Scientist: One arginine at the edge of this site catches my eye: it belongs to the target, and the binder sets an arginine of its own right beside it. The target is an anti-sigma factor antagonist from Rhodospirillales, possibly one domain of it, and the binder is a nanobody. Both are numbered sequentially along the chain shown.

Target sequence: MHTHLESFSDSLVVTLSGRLTFAENGAFRQVVEDLAGSDRLAVVVDLGGLDFMDSAGMGLLLVARDVVAARGGHVSLRAAQGQVARMLRLAKFGDFFTLDFECAQV

Starting binder sequence: DVQLQESGGGLVQAGGSLRLSCAASGSVDSLLAMGWWRQAPGKEREFVARITKKGRTGLADSVKGRFTISIDSAENTLALQMNRLKPEDTAVYYCFAILFGVYWGQGTQVTVSS

Folding the sequences together gives this model.
């Protein structure tokens, strides 16, 4: 898993690429630390670069949501596609996040 | 596990000051941030303030200029200095801690009389 964080005037964008599974738990700790330390209330997690996600990976996204919410912010998910988008729809993640799928559409 | 113990709440006249404390104990080595939420009777919970272990602060607009948040990193003890208190600040104040997840205290009552 590769991560990239970019701060904008009113938001923080976290870009995840590769795979988000249980094996990424250690690397995701750094994402959580960066989210806890940010001042941005609007956090966008861009999933467009993810090829695969399992139930453990979805749990990591829920940790990110809870951390941002505790400091008064909120998280939206963006650009999920393929297997990742199917997992989010099957798990009904619209109940837990604002879903902003402005992903490429054919 | 982390345990959070709040103290310092009470009754104060409008314009007065209070200092809340929240002591964190247990598995605190991975502590990233601490802060406060509040809930007034019949209202939704409201974010008050957060501080990271590195000292970065964030405060709600309704308390900026009146409240100061600090943390004693050696003792993992959070403090909220509340000055120029208003009746609208009356609420139960809940401490929280961020590690790999979020932990909550049981709350301490602050009552501001007019």
């Amino acid at each position: 898993m590769h991560t990239h964080l970019e701060s904008f005037s009113d938001s923080l964008v976290v870009t995840l690429s590769g795979r988000l599974t249980f094996a990424e738990n250690g690397a995701f700790r750094q994402v959580v630390e960066d989210l806890a330390g940010s001042d941005r209330l609007a956090v966008v997690v861009d999933l467009g670069g993810l090829d695969f996600m399992d139930s453990a990976g979805m749990g990591l996204l829920l940790v990110a949501r809870d951390v941002v919410a505790a400091r008064g912010g909120h998280v939206s998910l963006r650009a999920a596609q393929g297997q990742v988008a199917r997992m989010l729809r099957l798990a009904k993640f619209g109940d837990f996040f604002t879903l902003d799928f402005e992903c490429a559409q054919v | 596990d982390v345990q959070l113990q709040e103290s310092g709440g009470g009754l104060v006249q409008a314009g007065g000051s209070l200092r809340l404390s929240c002591a964190a104990s247990g598995s605190v080595d991975s502590l990233l941030a601490m802060g406060w939420w509040r809930q007034a009777p019949g209202k939704e919970r409201e974010f008050v303030a957060r501080i990271t272990k590195k000292g970065r602060t964030g405060l709600a607009d309704s308390v900026k200029g009146r409240f100061t948040i600090s943390i004693d990193s050696a003792e993992n003890t959070l403090a909220l200095q509340m000055n120029r208190l208003k009746p609208e600040d009356t609420a139960v104040y809940y401490c929280f801690a961020i590690l790999f997840g979020v932990y909550w205290g049981q709350g301490t009552q602050v009552t501001v009389s007019s």

What surrounds that pair?

Colleague: The target's Arg71 lies where a helix runs out into a loop. The binder's Arg50, in CDR2, packs on it despite the like charge, while its side chain hydrogen-bonds to the backbone of the target's Ser38 and forms a salt bridge with Asp39. Next door is a greasy helical surface. There the binder's Ile98 and Phe96 meet Val67 and Ala70, Phe100 reaches Asn25, Arg29, Val32, Leu60 and Val63, and Leu32 covers Val32, Glu33 and Ala36. These structures, and every verdict on whether a substitution helps, are computed; no experiment has confirmed them.

Scientist: The starting design is the incumbent, then. I'm worried that isoleucine 98 to leucine might wreck binding. Should I be?

Colleague: Yes, binding is predicted to worsen, so the incumbent stays. Ile98, in CDR3, packs on the target's Val67 and Ala70. The mutant's pose is too uncertain to show what Leu98 touches. Leucine is just as greasy and about the same size, so I infer that side-chain shape matters here.

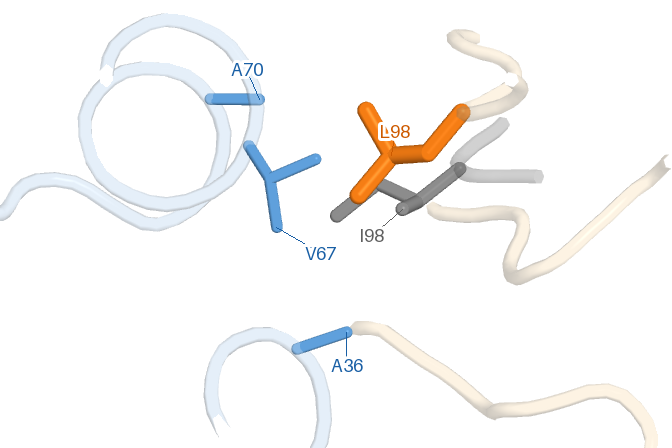
Isoleucine 98 to leucine, with the old side chain in gray, the new one in orange and the target's Ala36, Val67 and Ala70 in blue. In every panel, a dashed line is a polar contact in that particular model; only those that persist from model to model count as bonds in the text.

Scientist: Next is a double mutant. Are alanine 33 to methionine and arginine 56 to lysine, together, a favourable change for binding the target?

Colleague: Unfavourable, by prediction, and the incumbent is unchanged. Ala33, in CDR1, has no steady target contact. Arg56, in CDR2, uses its side chain to hydrogen-bond to the backbone of the target's Gly37 and to form a salt bridge with Asp39. Lysine keeps the positive charge, so charge loss can't be the explanation. The new contacts can't be read reliably, and the pair doesn't show which substitution is at fault.

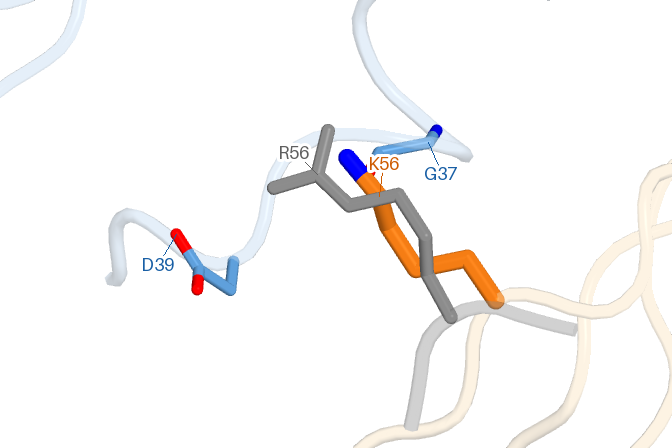
Arginine 56 to lysine, shown with the target's Gly37 and Asp39.

Scientist: Back to the arginine I started with. Tell me plainly whether arginine 50 to aspartate helps or harms the binder's binding.

Colleague: It harms it, and the predicted loss is large. The incumbent keeps Arg50, with its salt bridge to the target's Asp39 and its hydrogen bond to the backbone of Ser38. Aspartate might look like a better neighbour for Arg71, but it would also set a negative charge near Asp39. I infer that this reversal outweighs any relief at Arg71, though the mutant's own contacts aren't modelled dependably.

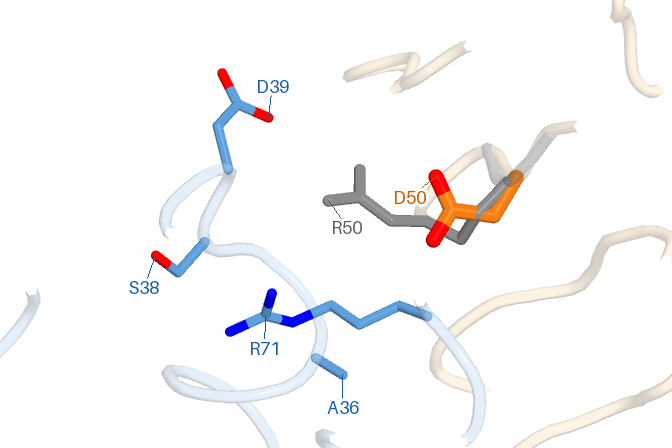
Arginine 50 to aspartate, laid onto the earlier design's pose, with the target's Ala36, Ser38, Asp39 and Arg71.

Scientist: I'm worried that alanine 33 to methionine, made together with phenylalanine 100 to methionine, might wreck binding. Should I be?

Colleague: Yes, the pair is predicted to weaken it, and the incumbent holds. Phe100, in CDR3, packs across the target's Asn25, Arg29, Val32, Leu60 and Val63, while Ala33 has no steady partner. Swapping the aromatic ring for a slimmer chain may give up some of that coverage. That is only an inference: the model doesn't settle where either methionine goes, and the two aren't separated.

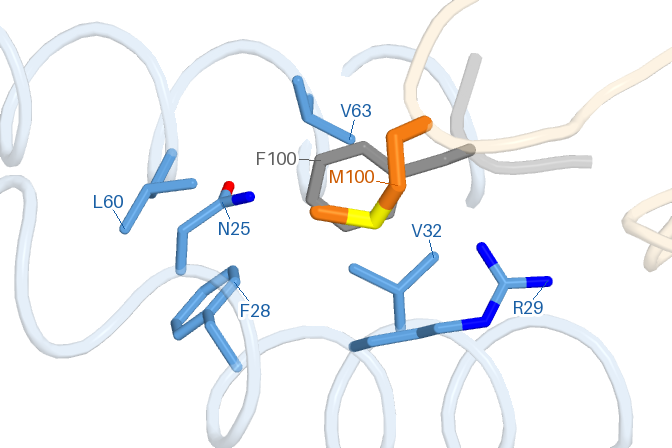
Phenylalanine 100 to methionine, beside the target's Asn25, Phe28, Arg29, Val32, Leu60 and Val63.

Scientist: Keep that methionine at 100 but leave Ala33 alone. Is leucine 99 to asparagine with phenylalanine 100 to methionine a favourable change for binding the target?

Colleague: Favourable, by prediction, and this mutant becomes the incumbent. Met100 keeps only the target's Arg29 and Val32 from Phe100's wider set. Position 99 makes light contact before and after: Leu99 grazes Val32, and Asn99 grazes Arg29, Val32 and Val67. Elsewhere, the binder's Ser30 gains a hydrogen bond from its backbone to Arg29, and Arg50's side chain gains one to the backbone of Ala36, while Leu32, Arg50 and Thr52 each lose some packing. The gain may come from these new polar contacts, but it belongs to the pair.

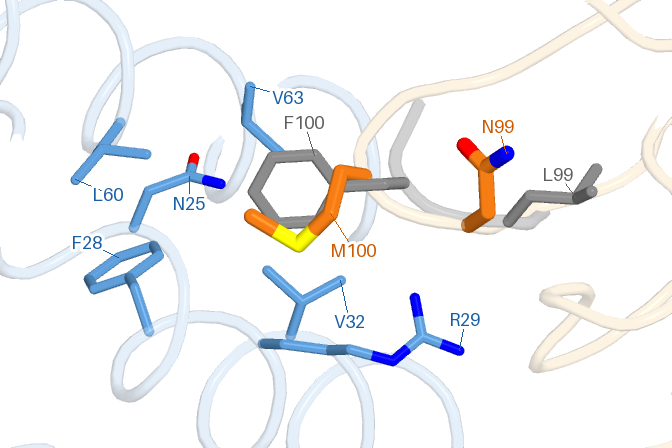
Leucine 99 to asparagine and phenylalanine 100 to methionine, near the target's Asn25, Phe28, Arg29, Val32, Leu60 and Val63.

Scientist: So Asn99 and Met100 carry forward. Tell me plainly whether glycine 101 to aspartate with valine 102 to leucine helps or harms the binder's binding.

Colleague: It harms it, with a large predicted loss, so the incumbent stays. Both residues are in CDR3. Gly101 only grazes the target's Val63, while Val102 packs on Asp66, Val67 and Ala70. A charged aspartate is probably unwelcome beside a greasy valine, but Leu102 could be to blame as well. The modelled pose is too doubtful to decide.

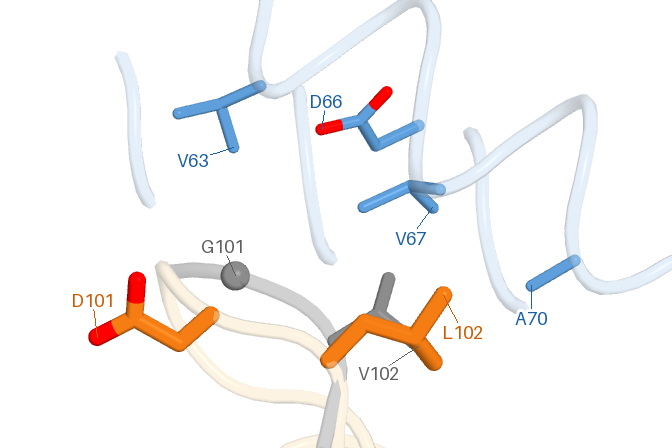
Glycine 101 to aspartate and valine 102 to leucine, with the target's Val63, Asp66, Val67 and Ala70.

Scientist: I'm worried that arginine 56 to tyrosine with isoleucine 98 to leucine might wreck binding. Should I be?

Colleague: Yes, binding is expected to worsen, and the incumbent survives. Arg56 now reaches the backbone of the target's Gly37 through a side-chain hydrogen bond, and Ile98 packs on Ala36, Val67 and Ala70. Leu98 was already predicted to hurt in the starting design, so it may contribute here. What Tyr56 adds can't be told from this pair, whose placement on the target is unsure.

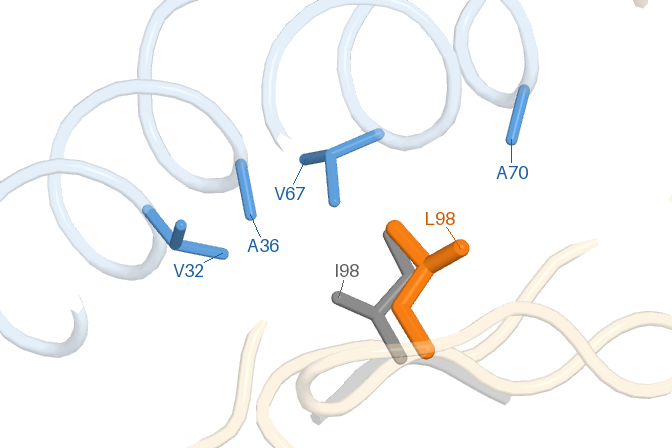
Isoleucine 98 to leucine, with the target's Val32, Ala36, Val67 and Ala70.

Scientist: What about more bulk in the same area? Is alanine 33 to valine with isoleucine 98 to phenylalanine a favourable change for binding the target?

Colleague: Unfavourable, and by a wide predicted margin; the incumbent doesn't change. Ala33 just brushes the target's Ala36, and Ile98 already packs on Ala36, Val67 and Ala70. Both substitutions add size where two binder side chains approach the same alanine, so crowding is a reasonable inference. No trustworthy pose exists to confirm it, or to divide the blame.

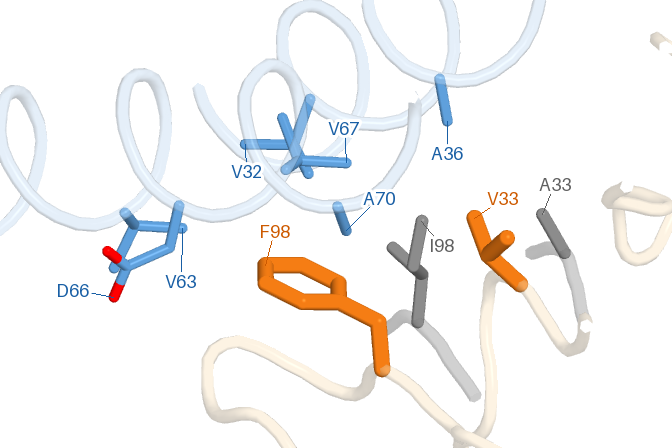
Alanine 33 to valine and isoleucine 98 to phenylalanine, around the target's Val32, Ala36, Val63, Asp66, Val67 and Ala70.

Scientist: Then I'd like position 98 on its own in this incumbent. Tell me plainly whether isoleucine 98 to leucine helps or harms the binder's binding.

Colleague: It harms it, by prediction, and Ile98 stays. This time the contacts are readable. Leu98 still packs on the target's Val67 and Ala70 but gives up Ala36. Around it, the binder's Trp37 loses its packing on Gly72 and Val102 loses Ala70, while Arg50 gains packing on Arg71. The likeliest reason is the net loss of greasy contact.

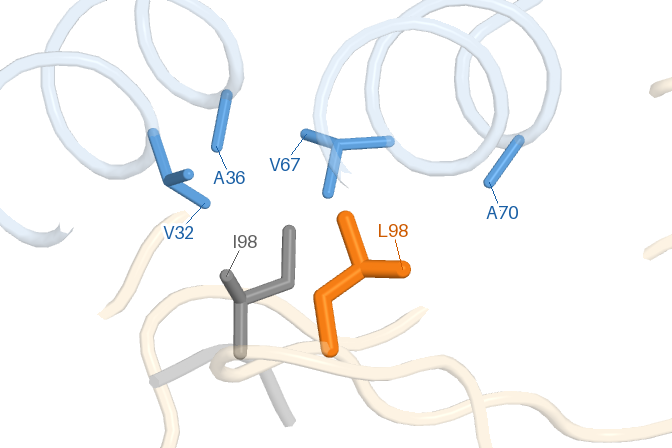
Isoleucine 98 to leucine in the newer design, with the target's Val32, Ala36, Val67 and Ala70.

Scientist: I'm worried that arginine 56 to isoleucine with phenylalanine 96 to asparagine might wreck binding. Should I be?

Colleague: Yes, a large loss is predicted, and the incumbent remains. Ile56 has no side-chain group to replace Arg56's hydrogen bond to the backbone of the target's Gly37. Phe96, in CDR3, packs on Ala70, and asparagine swaps that ring for something small and polar. I suspect polarity against a greasy alanine is a poor match, but the two substitutions come together and the mutant's contacts are unresolved.

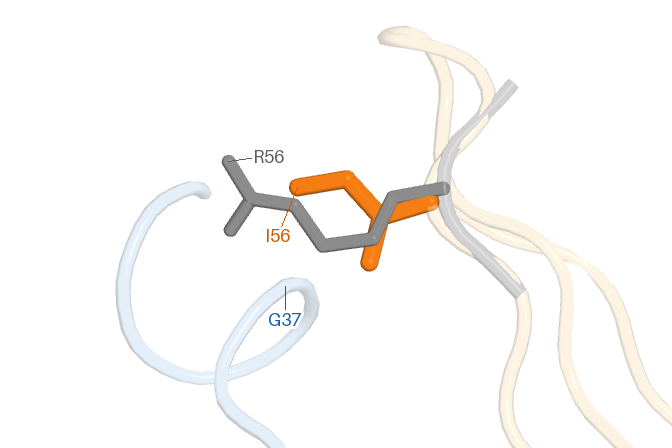
Arginine 56 to isoleucine, laid onto the earlier design's pose, with the target's Gly37.

Scientist: Is leucine 32 to threonine with phenylalanine 96 to alanine a favourable change for binding the target?

Colleague: Unfavourable, with another large predicted drop, so neither is kept. Leu32, in CDR1, packs on the target's Arg29, Val32 and Glu33, and Phe96 packs on Ala70. Both replacements are smaller, so the probable cause is lost packing. How much each contributes is unknown, and the model offers no dependable view of the new side chains.

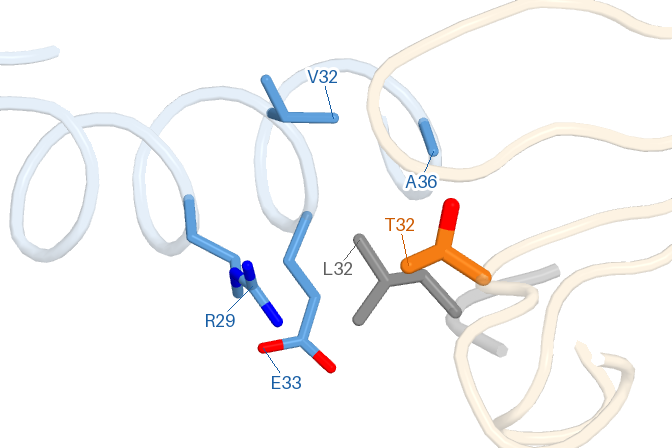
Leucine 32 to threonine, near the target's Arg29, Val32, Glu33 and Ala36.

Scientist: Position 32 again, alone this time. Tell me plainly whether leucine 32 to methionine helps or harms the binder's binding.

Colleague: It helps, by prediction, and Met32 joins the incumbent. Methionine stays greasy and similar in size, and it packs on the same target residues as leucine did: Arg29, Val32 and Glu33. The contacts therefore don't explain the improvement.

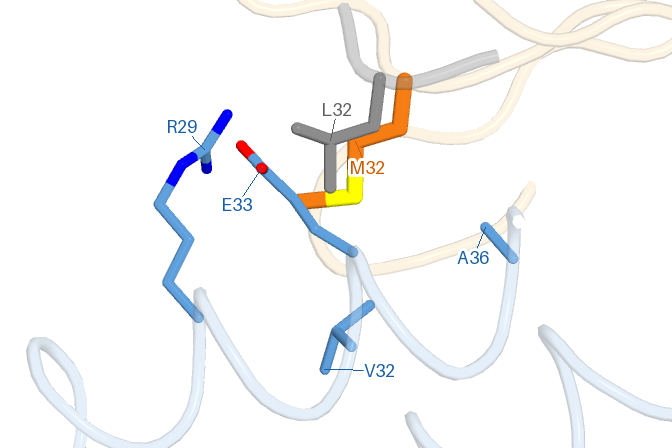
Leucine 32 to methionine, with the target's Arg29, Val32, Glu33 and Ala36.

Scientist: I'm worried that arginine 56 to lysine, now by itself, might wreck binding. Should I be?

Colleague: No, it is predicted to enhance it, and Lys56 is carried forward. In this incumbent, Arg56 forms a salt bridge with the target's Asp39. Lys56 instead uses its side chain to hydrogen-bond to the backbone of Gly37. One polar contact replaces another, which doesn't make clear why lysine comes out ahead. The earlier loss with Met33 was in a different background, so it isn't a direct contradiction.

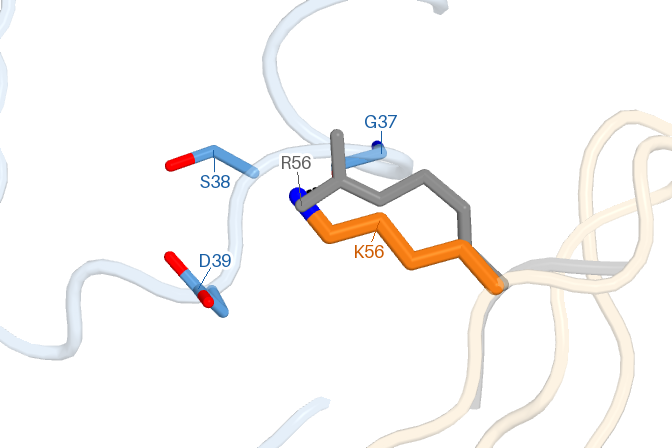
Arginine 56 to lysine as a single change, with the target's Gly37, Ser38 and Asp39.

Scientist: Met33 has only been tried beside Ile98. Is alanine 33 to methionine with isoleucine 98 to alanine a favourable change for binding the target?

Colleague: Favourable, by prediction, and this mutant is the new incumbent. Met33 packs on the target's Ala36, Val67, Ala70 and Arg71, while Ala98 merely grazes Val67. In effect, CDR1 takes over the greasy contact that CDR3 used to make. Met100 also gains Val63, though Asn99 loses a hydrogen bond to Arg29. I infer that the small alanine leaves room for the long methionine, so the credit stays with the pair.

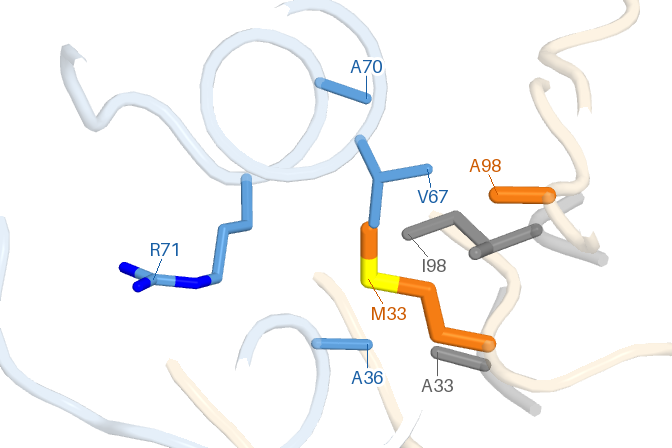
Alanine 33 to methionine and isoleucine 98 to alanine, with the target's Ala36, Val67, Ala70 and Arg71.

Scientist: Now something at the margins. Tell me plainly whether serine 30 to proline with threonine 57 to glycine helps or harms the binder's binding.

Colleague: Neither, really: the prediction is about level, and the incumbent stays as it is. Position 30, in CDR1, lightly touches the target's Arg29 with either residue. Position 57, in CDR2, has no steady target contact before or after. With so little changed at the interface, a flat result is unsurprising.

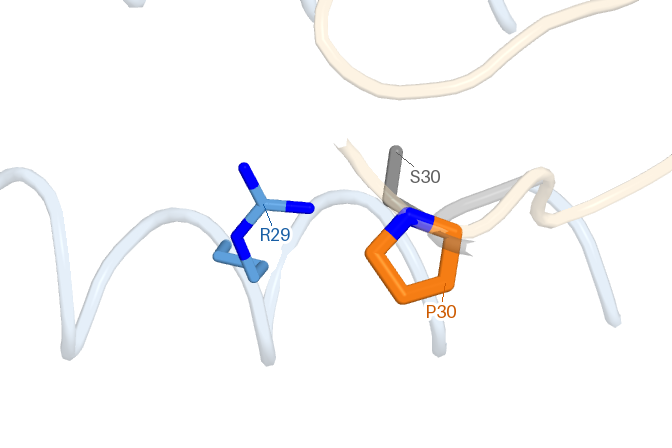
Serine 30 to proline, beside the target's Arg29.

Scientist: I'm worried that phenylalanine 96 to tyrosine with valine 102 to serine might wreck binding. Should I be?

Colleague: Yes, the predicted loss is large, and both are rejected. Tyr96 still packs on the target's Ala70 and even adds a side-chain hydrogen bond to its backbone. Ser102, though, only grazes Asp66, where Val102 packed on Asp66, Val67 and Ala70. The small, polar serine is the likelier culprit, but the pair can't prove it.

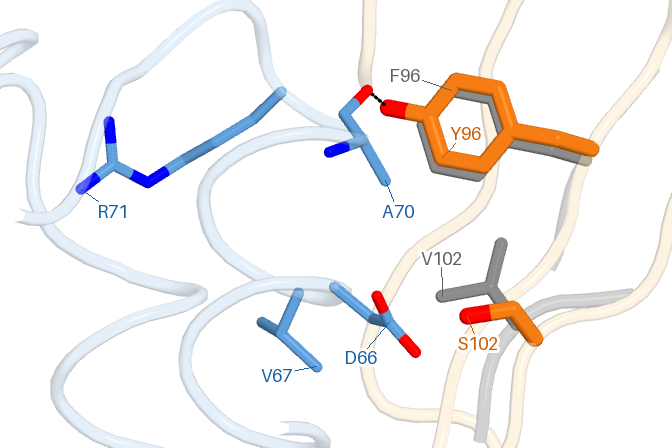
Phenylalanine 96 to tyrosine and valine 102 to serine, with the target's Asp66, Val67, Ala70 and Arg71.

Scientist: Is alanine 98 to proline with methionine 100 to glycine a favourable change for binding the target?

Colleague: Unfavourable, by a large predicted margin, so the incumbent keeps both residues. Met100 packs on the target's Arg29, Val32 and Val63, and glycine has no side chain to do that, which probably costs binding. Ala98 only touches Val67 lightly, but proline could disturb the loop. The mutant's pose is unreliable, and the effects remain tangled.

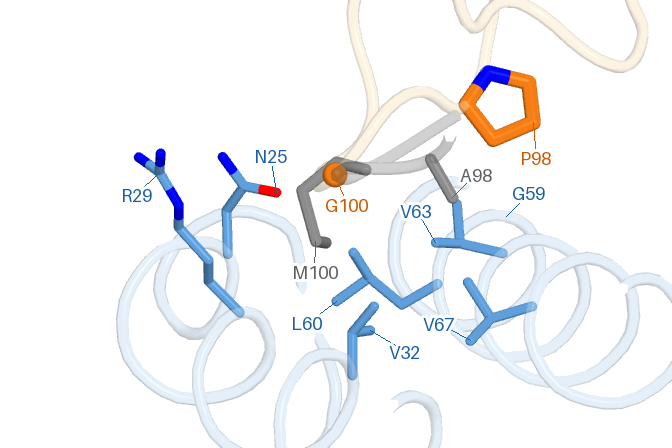
Alanine 98 to proline and methionine 100 to glycine, with the target's Asn25, Arg29, Val32, Gly59, Leu60, Val63 and Val67.

Scientist: Tell me plainly whether serine 30 to aspartate with valine 102 to aspartate helps or harms the binder's binding.

Colleague: It harms it, and again the predicted loss is large; the incumbent stands. Asp30 might seem suited to the target's Arg29, which Ser30 only brushes. But Asp102 would replace a greasy side chain that packs on Val67 and Ala70, and bring negative charge close to Asp66. I infer that position 102 does most of the damage, without a clear pose or a single mutant to settle it.

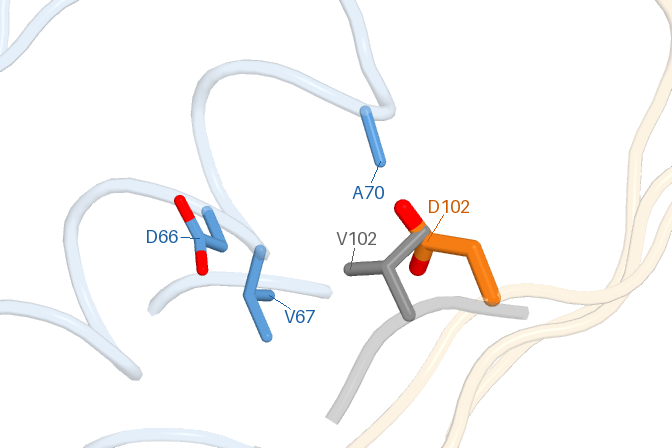
Valine 102 to aspartate, with the target's Asp66, Val67 and Ala70.

Scientist: I'm worried that lysine 56 to leucine might wreck binding. Should I be?

Colleague: No, it seems to leave predicted binding alone, so Lys56 stays in the incumbent. Leu56 still packs on the target's Asp39 but loses the side-chain hydrogen bond to the backbone of Gly37. By inference, that hydrogen bond contributes little overall.

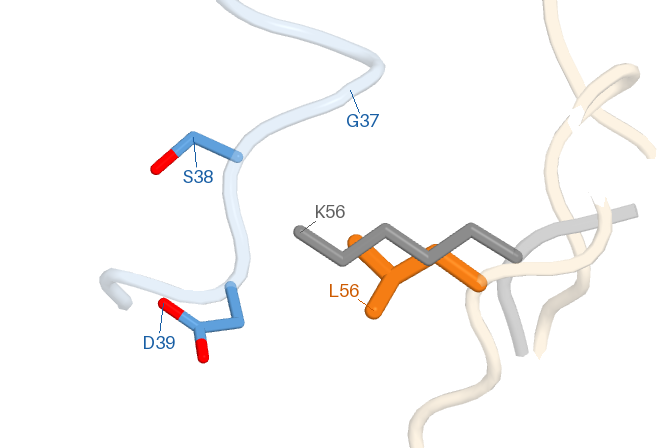
Lysine 56 to leucine, with the target's Gly37, Ser38 and Asp39.

Scientist: Which design stands as the overall best?

Colleague: The one carrying Met32, Met33, Lys56, Ala98, Asn99 and Met100. It is predicted to bind far better than the start, and its modelled interface is a confident one.

Final binder sequence: DVQLQESGGGLVQAGGSLRLSCAASGSVDSLMMMGWWRQAPGKEREFVARITKKGKTGLADSVKGRFTISIDSAENTLALQMNRLKPEDTAVYYCFAANMGVYWGQGTQVTVSS

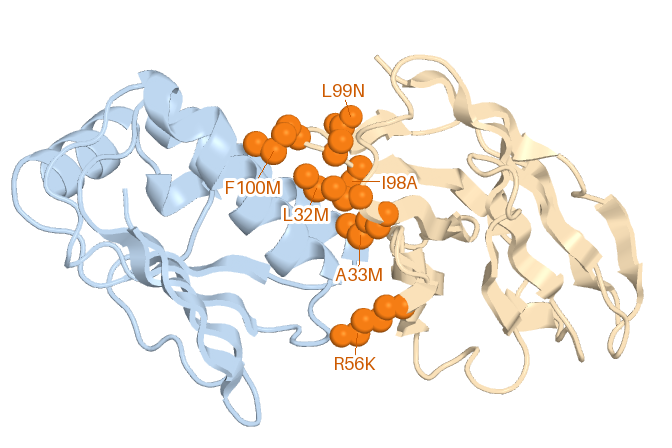
The whole final complex, with the target in pale blue, the binder in pale orange and the side chains that differ from the start as orange spheres.

Scientist: What does this target want from a binder, then?

Colleague: The predictions favor greasy side chains over the helical surface, with a positive charge at its rim. At 96, keep phenylalanine on the target's Ala70; at 102, keep valine against Asp66, Val67 and Ala70. Every replacement tried at either position coincides with a large loss, though always alongside a second substitution. Positions 33 and 98 should be designed together: methionine at 33 does well with alanine at 98 and poorly in both mutants that keep isoleucine there. Leucine at 98 is unfavourable even alone.

At 32, methionine is favoured over leucine. At 100, methionine works with asparagine at 99, while glycine appears in a mutant that fares much worse. At 50, keep arginine, since aspartate alone is very costly. Position 56 is more forgiving: lysine improves on arginine, and leucine roughly equals lysine.

Avoid negative charge near the target's Asp39 and, more tentatively, near Asp66. Be wary of small or polar replacements at 96 and 102, and of extra bulk at 33 unless 98 makes room. The binder's Trp37, Phe47 and Lys53 also make contacts in the final model, the last a salt bridge with the target's Glu33, but no substitution tests them.